The binder covered a patch of the target where a helix lies beside a strand, presenting hydrophobic side chains, positive charges and exposed backbone. The target was a TonB-like protein from Vibrio, and the binder was an antibody Fv, numbered here sequentially along each chain. Every structure and every effect on binding described below was predicted by computation, not measured.

Target sequence: MTEKVVQEPVQQQQAAPANQSKGASAQPVMIDQPAFVSQPIQPRYPRSARKRGIEGVALYEVWLDANGNQIKQVLIESSGAQMLDVSALRAIKQWQFSPHISGGQKVAHRVQIPVRFKLDG

Starting binder: VH: EVKLVESGGGLVKLGGSLKLSCAASGFTFSDYAMSWVRQTPEKRLELVAAISGSGSITYYPDTVKGLFTISRDNAKNTLYLQMSRLKSEDTALYYCTRDLNKGSSPAGLEYWGQGTSVTVSS VL: DIVLTQSTSSLSASLGDRVTITCRASQDIEYGLSWYQQRPDGTVKLLIYYIDLLQSGVPSRFSGSGSGTDYSLTITNLEQEDIATYFCQQSYGNLPFTFGGGTKLEIK

Predicted structure:
């Protein structure tokens, strides 16, 4: 049971809000922690990566519209292995995010999500 | 809306020099690595130069290393390609391109300009 | 450098057809394969990245597949707007990224 890929809601917010609106017109705000409609599915640990002992953390920025639908996913920092980065992305694309409410209204936003691939044992 | 607009192409003699520019808008320019890709008259596409978001890391294939210089001005959101000692093989349509990922791990060139034409004549 | 070979340089098909364009790499490129459409006017668009992930705004009649050294782009229900040249590109490992030689698709 130690080969599972674990995505944790990482406490990226330990600092002040990591997001600011700049340039105003269409840029969505950055939110520190993702909120999900349902439990996100786990990324699959690629078999060849597991066999070769490859681990890492892929950092993605997910852009969301006002209703929480994914607009795009941007790799911010590679895990160091393309197969882990791709596995993370394939899982992220299936995740369902909650809308973010600001001033009583749903607003477009961005979240940064680390996806960790770690082997125990 | 992301836009990339190249300029500075034209007719130039063998051994001459030319500087291409690419005006970028619609995204945080300094967050992204950028590349120049050219298409030869035979319609082959090839990477000519790449530069990191900060401008601190550059790449050139051996065919143009020492002859072309990629640079960027992040305050002006502009990418440059300085070409020197131009050869007939440098005749091509030059595209400014940006990957869909930030910085470090390319996945696909999401945005391309319309290209600027360079013709090297004898 | 990693060489990509598109063995078919030109392909003719009818509206509504299903066509498959192939790309072979000189070594295993894992997931680092993307596909581009270049229209006759020279505009280039990303269609597929990471072998089979569809770029936003690209019709679902486009799909990618493959692994290791052998990759394919499939277009179903061919439409007039699909007249273009299609290029594969690898972005595996160190630079340079490289392109296949292109496959020109024409509607007969």
């Amino acid at each position: 049971m130690t080969e599972k890929v674990v995505q944790e809601p990482v406490q990226q917010q330990q600092a002040a809000p990591a997001n600011q609106s700049k340039g105003a017109s269409a840029q969505p705000v950055m939110i520190d922690q993702p909120a999900f409609v349902s439990q996100p599915i786990q990324p699959r640990y690629p078999r060849s990566a597991r066999k070769r002992g490859i681990e890492g953390v892929a950092l993605y920025e997910v852009w969301l519209d006002a209703n929480g639908n994914q607009i795009k996913q941007v790799l911010i920092e590679s895990s160091g292995a393309q197969m882990l980065d791709v596995s993370a992305l394939r899982a992220i694309k299936q995740w369902q995010f909650s809308p973010h409410i600001s001033g009583g209204q749903k607003v477009a936003h961005r979240v940064q999500i680390p996806v960790r691939f770690k082997l125990d044992g | 809306e992301v836009k990339l607009v190249e300029s500075g192409g034209g007719l130039v003699k063998l051994g001459g020099s030319l500087k291409l520019s690419c005006a970028a808008s619609g995204f945080t320019f300094s967050d992204y690595a950028m590349s120049w890709v050219r298409q030869t008259p035979e319609k082959r596409l090839e990477l000519v130069a790449a530069i990191s978001g900060s401008g601190s890391i550059t790449y050139y294939p051996d065919t143009v290393k020492g002859l072309f210089t990629i640079s960027r001005d992040n305050a002006k959101n502009t990418l440059y390609l300085q070409m020197s000692r131009l050869k007939s093989e440098d005749t091509a349509l030059y595209y400014c391109t940006r990957d869909l990922n930030k910085g470090s791990s390319p996945a696909g060139l999401e945005y391309w300009g319309q290209g600027t034409s360079v013709t090297v004549s004898s | 450098d990693i060489v990509l070979t598109q063995s078919t340089s030109s392909l003719s098909a009818s509206l509504g057809d299903r066509v498959t364009i192939t790309c072979r790499a000189s070594q295993d490129i894992e997931y680092g394969l993307s596909w581009y459409q270049q229209r006759p006017d020279g505009t280039v668009k990303l269609l597929i990245y990471y072998i089979d992930l569809l770029q936003s705004g690209v019709p679902s009649r486009f799909s990618g597949s493959g692994s290791g050294t052998d990759y394919s782009l499939t277009i179903t229900n061919l439409e007039q707007e699909d007249i273009a040249t299609y290029f594969c590109q690898q972005s595996y490992g160190n630079l340079p990224f490289t392109f296949g030689g292109g496959t020109k698709l024409e509607i007969k």

At the outset, heavy-chain CDR-H3 lay along the strand. Its Asn101 and Lys102 hydrogen-bonded to the backbone of target Leu75, and Lys102 also packed against Val74 and Ile76 and formed a salt bridge with Glu61. The light chain covered the helix: Tyr31, Tyr50 and Leu53 rested on the face running from target Gln82 to Lys93, the backbones of Tyr31 and Gly32 hydrogen-bonded to Gln82, and Asp52 paired with Arg90. Each design was compared with the baseline, the best binder up to that point.

Given heavy-chain Met34Ile and light-chain Gly93Asn, the first design was expected to surpass the starting binder in binding the target. Neither position, in CDR-H1 and CDR-L3 respectively, made a lasting target contact before or after. Any benefit was presumably indirect, perhaps through loop shape, and could not be assigned to either edit. Both were carried forward in the new baseline.

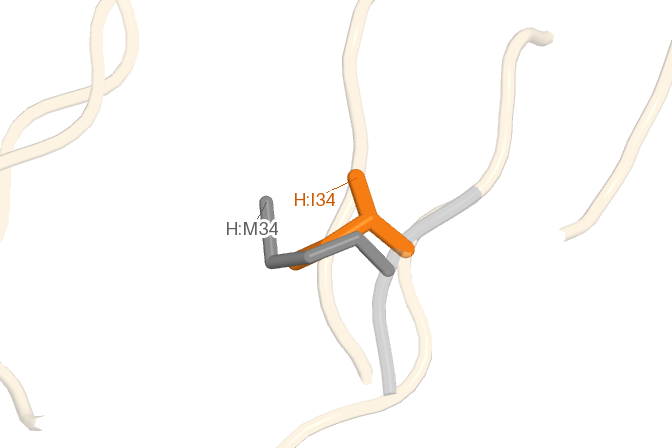
Heavy-chain Met34Ile, with no target residue near enough to draw; close-ups show old side chains in gray, new ones in orange and target residues in blue. These views use one predicted model apiece and draw its polar contacts as dashes; some don't hold up in repeat predictions, and the text doesn't count them.

If heavy-chain Tyr32Glu and light-chain Tyr31Arg were introduced, the target was predicted to find the binder a far looser partner. Tyr32 had only grazed target Val74, but Tyr31, in CDR-L1, had lain against Gln82, Met83, Val86 and Arg90. The variant could not be placed reliably. Trading that aromatic ring for a positive charge near Arg90 was a plausible cause, although the glutamate may have contributed.

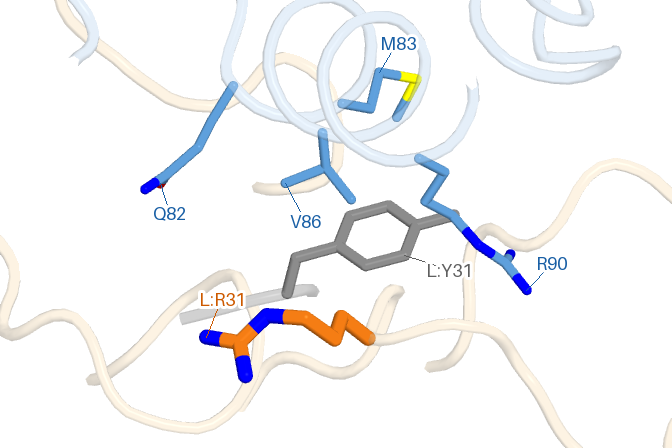
Light-chain Tyr31Arg beside target Gln82, Met83, Val86 and Arg90.

With heavy-chain Leu100Ile, the modelled binder held the target about as before. This CDR-H3 leucine had brushed target Val74, and its isomer brushed both Gln73 and Val74. Neighbouring Asn101 regained a hydrogen bond to the Leu75 backbone that the baseline lacked, without evident benefit. The edit was not kept.

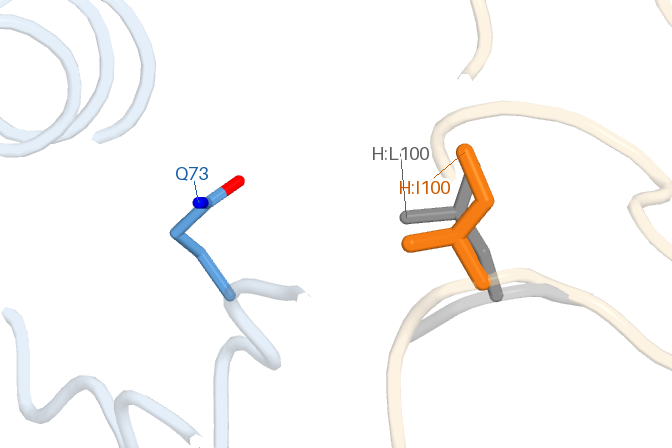
Heavy-chain Leu100Ile beside target Gln73.

Given heavy-chain Ser105Gly and light-chain Ile29Pro, the design was expected to fall far short of the baseline. Ser105 had lightly touched target Leu75, Ser78 and Asp85, and Ile29 had skimmed Gln82. Such faint contacts hardly explained why no dependable binding geometry emerged. Glycine loosens a backbone and proline constrains it, so either edit might have disturbed a contact loop.

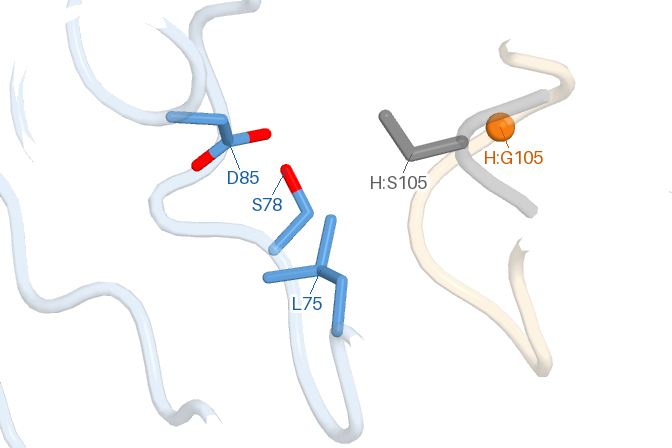
Heavy-chain Ser105Gly laid onto the earlier pose, with target Leu75, Ser78 and Asp85.

If light-chain Asp52Tyr was engineered in alone, the predicted partnership became far looser. The CDR-L2 aspartate had formed a salt bridge with target Arg90, whereas the tyrosine variant had no convincing placement. A bulky, neutral ring apparently could not stand in for a compact carboxylate facing an arginine.

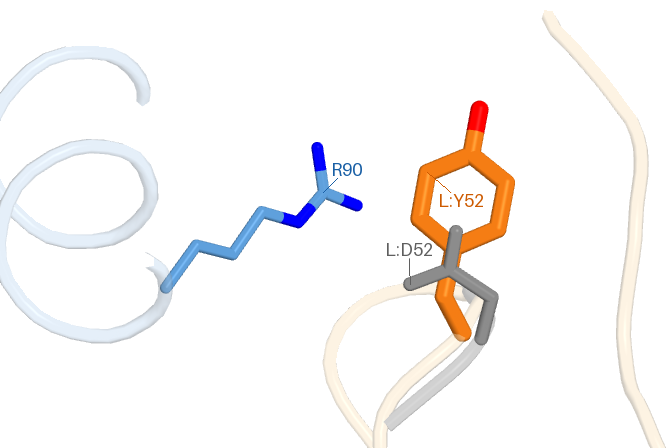
Light-chain Asp52Tyr laid onto the earlier pose, with target Arg90.

With heavy-chain Tyr32Val, the binder was predicted to bind less avidly. The tyrosine's slight touch on target Val74 disappeared, the valine made no consistent contact, and the binder shifted. The ring may have supported the surrounding loops more than its marginal contact suggested, which also left open a role for Tyr32Glu in the earlier loss.

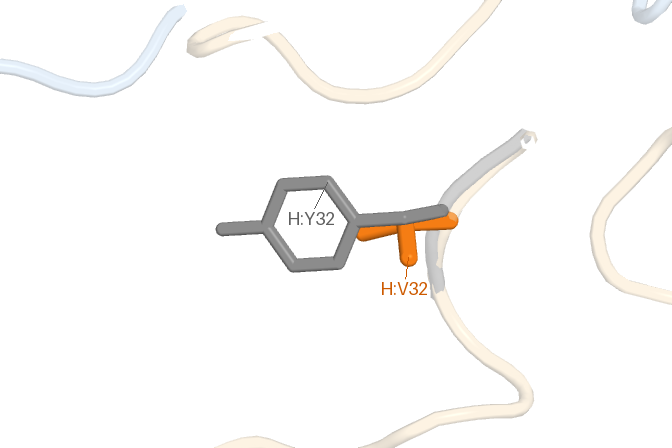
Heavy-chain Tyr32Val, with the old binder laid onto the new pose and no target residue near enough to draw.

Given light-chain Gly32Tyr together with Asp52Tyr, computed binding fell far below the baseline. Gly32 had offered a backbone hydrogen bond to target Gln82, and Asp52 its charge to Arg90, but the variant found no trustworthy pose. A ring in place of glycine might have crowded the helix. However, Asp52Tyr had done comparable harm alone, so the effect of Gly32Tyr remained unknown.

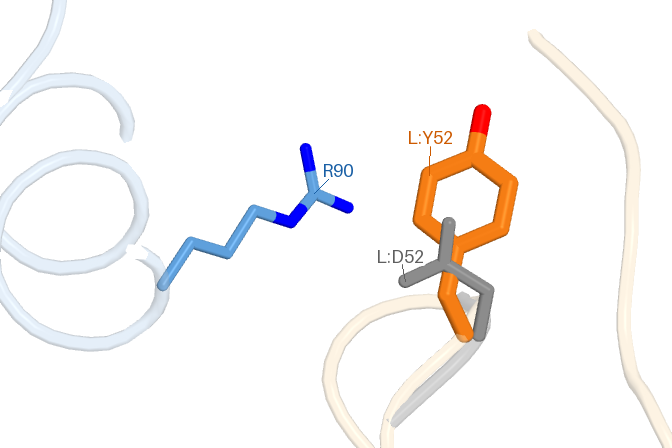
Light-chain Asp52Tyr from the paired edits, laid onto the earlier pose, with target Arg90.

If light-chain Leu53Phe was introduced, the target was expected to find the binder a tighter partner. The CDR-L2 leucine had packed against target Leu89 and Lys93. Phenylalanine kept those contacts and extended them to Val86 and Arg90. Its broad ring probably suited a helical face built from hydrophobic residues and the aliphatic stems of basic side chains. This design became the baseline.

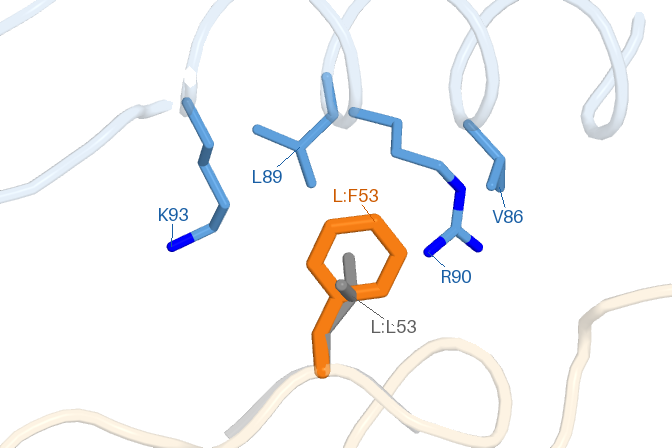
Light-chain Leu53Phe beside target Val86, Leu89, Arg90 and Lys93.

With light-chain Asp52Leu, the binder was modelled as binding less avidly than this new baseline. The salt bridge to target Arg90 was lost, and the leucine packed against Val86 and Leu89 in a different binding pose. Hydrophobic contact evidently did not repay the loss. Taken with the tyrosine result, this suggested that the negative charge helped to position the binder on the helix.

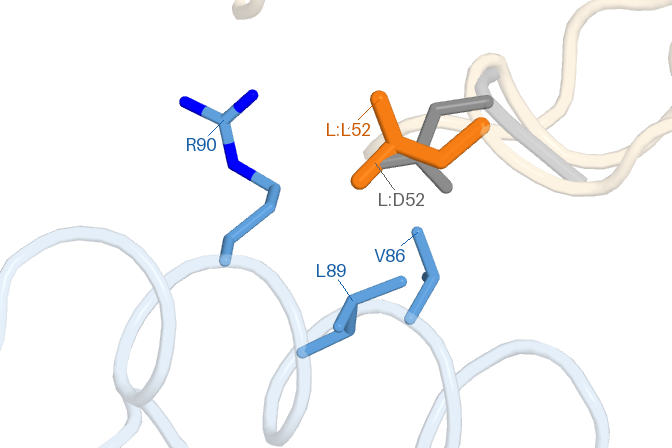
Light-chain Asp52Leu, with the old binder laid onto the new pose, beside target Val86, Leu89 and Arg90.

Given heavy-chain Pro106Thr and light-chain Glu30Phe, the design was expected to bind far more weakly than the baseline. Pro106 had just reached target Gln82, while Glu30 had lain at the fringe of Arg52, Gln82 and Met83. No credible complex was obtained. The loss of proline's rigidity in CDR-H3, or of a negative charge near target Arg52, could have been responsible, but the two were not separated.

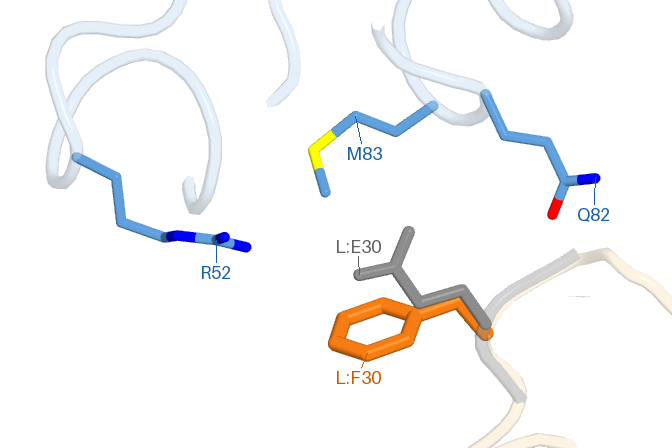
Light-chain Glu30Phe laid onto the earlier pose, with target Arg52, Gln82 and Met83.

If heavy-chain Lys102Met and Ser105Trp were combined, the target was predicted to find a much looser partner. Methionine preserved the lysine's packing on target Val74 and Ile76 and its backbone hydrogen bond with Leu75. Tryptophan hydrogen-bonded to Ser78, where serine had only skimmed Leu75 and Ser78, and the pose moved. These contacts did not account for the decline. The indole's bulk or the missing positive charge may have mattered, although the baseline no longer showed the salt bridge to Glu61.

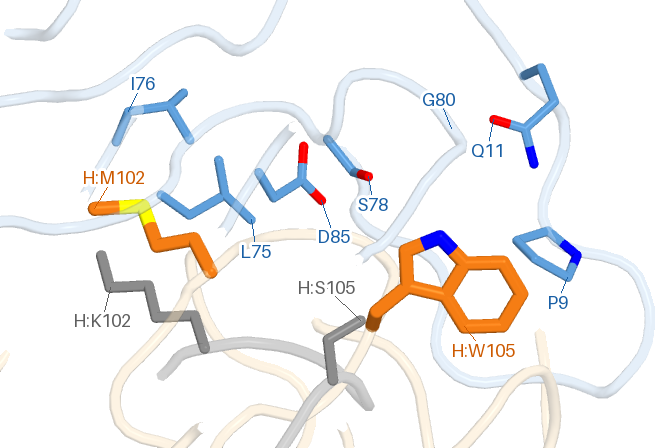
Heavy-chain Lys102Met and Ser105Trp with target Pro9, Gln11, Leu75, Ile76, Ser78, Gly80 and Asp85.

With light-chain Tyr92Pro, the binder was expected to hold the target less avidly. Both residues at this CDR-L3 position only grazed target Gln82, but light-chain Tyr50 lost its packing against that glutamine. Removing the ring or constraining the backbone may therefore have unsettled neighbouring contacts.

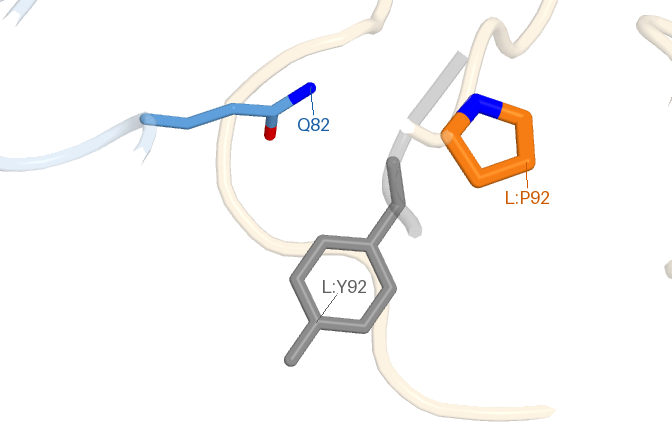
Light-chain Tyr92Pro beside target Gln82.

Given light-chain Tyr92Phe, the design was expected roughly to equal the baseline. Phenylalanine kept the same light touch on target Gln82. The hydroxyl thus seemed dispensable, and the cost of proline more likely reflected the missing ring or altered backbone. The baseline retained tyrosine.

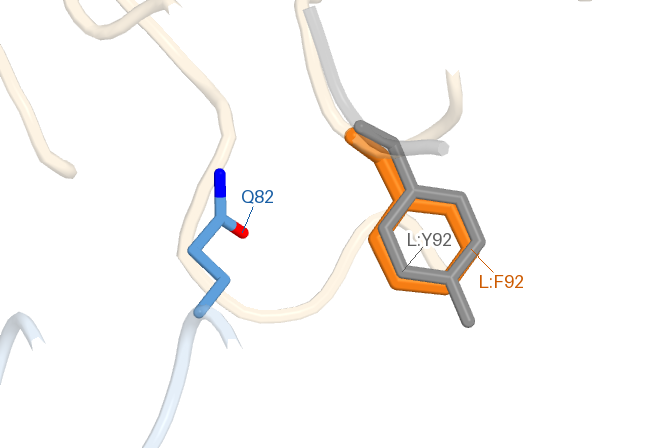
Light-chain Tyr92Phe beside target Gln82.

If light-chain Tyr49Phe was engineered in, the predicted result was a far looser partner. This framework tyrosine had made only glancing contacts with target Gln73, Leu89 and Lys93, yet without its hydroxyl the binder could not be positioned with confidence. The contacts did not explain so large an effect, although the hydroxyl may have suited the polar surroundings of Gln73 and Lys93.

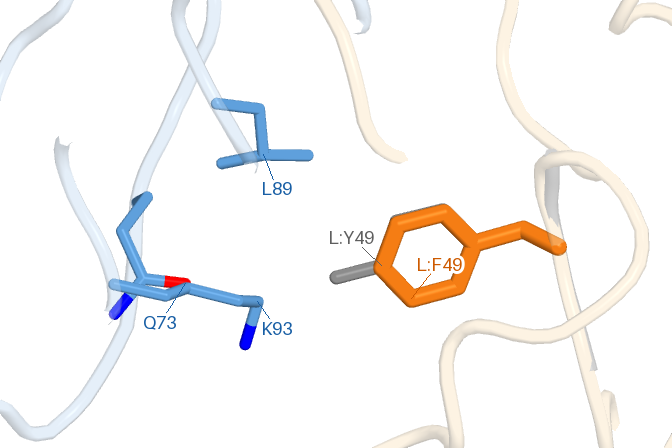
Light-chain Tyr49Phe laid onto the earlier pose, with target Gln73, Leu89 and Lys93.

The best design overall carried heavy-chain Met34Ile with light-chain Gly93Asn and Leu53Phe. It was predicted to bind far better than the starting binder, through a confidently modelled interface.

Final binder: VH: EVKLVESGGGLVKLGGSLKLSCAASGFTFSDYAISWVRQTPEKRLELVAAISGSGSITYYPDTVKGLFTISRDNAKNTLYLQMSRLKSEDTALYYCTRDLNKGSSPAGLEYWGQGTSVTVSS VL: DIVLTQSTSSLSASLGDRVTITCRASQDIEYGLSWYQQRPDGTVKLLIYYIDFLQSGVPSRFSGSGSGTDYSLTITNLEQEDIATYFCQQSYNNLPFTFGGGTKLEIK

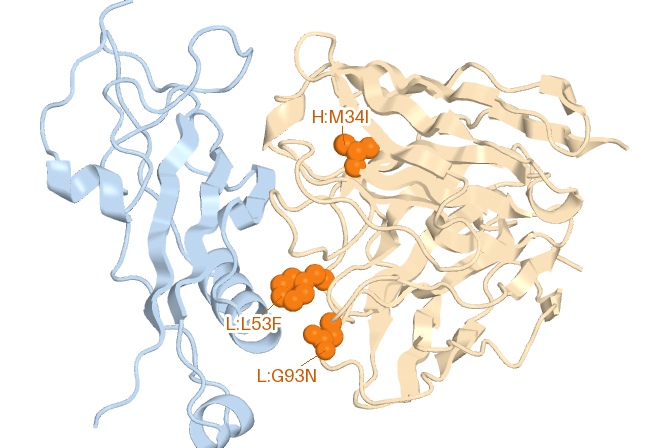
The final complex, with the target in pale blue, the binder in pale orange and side chains that differ from the start as orange spheres.

On the target's helix, the predictions favored aromatic cover beside a well-placed negative charge. Light-chain Tyr31, Tyr50 and Phe53 covered the face from target Gln82 to Lys93, with phenylalanine preferred to leucine at position 53. Light-chain Asp52 supplied the carboxylate for Arg90, and the backbones of Tyr31 and Gly32 bonded to Gln82. On the strand, heavy-chain Asn101 packed against target Leu75, while Lys102 offered a backbone hydrogen bond to Leu75 and a long side chain for Val74 and Ile76. Away from the contacts, heavy-chain Ile34 and light-chain Asn93 were favored as a pair.

The predictions also favored keeping tyrosine at heavy-chain 32 and light-chain 49, and an aromatic ring at light-chain 92, however slight their contacts. They argued against replacing light-chain Asp52 with a neutral, bulkier residue and, less specifically because those edits came in pairs, against large changes in charge, size or backbone flexibility in CDR-H3 and CDR-L1.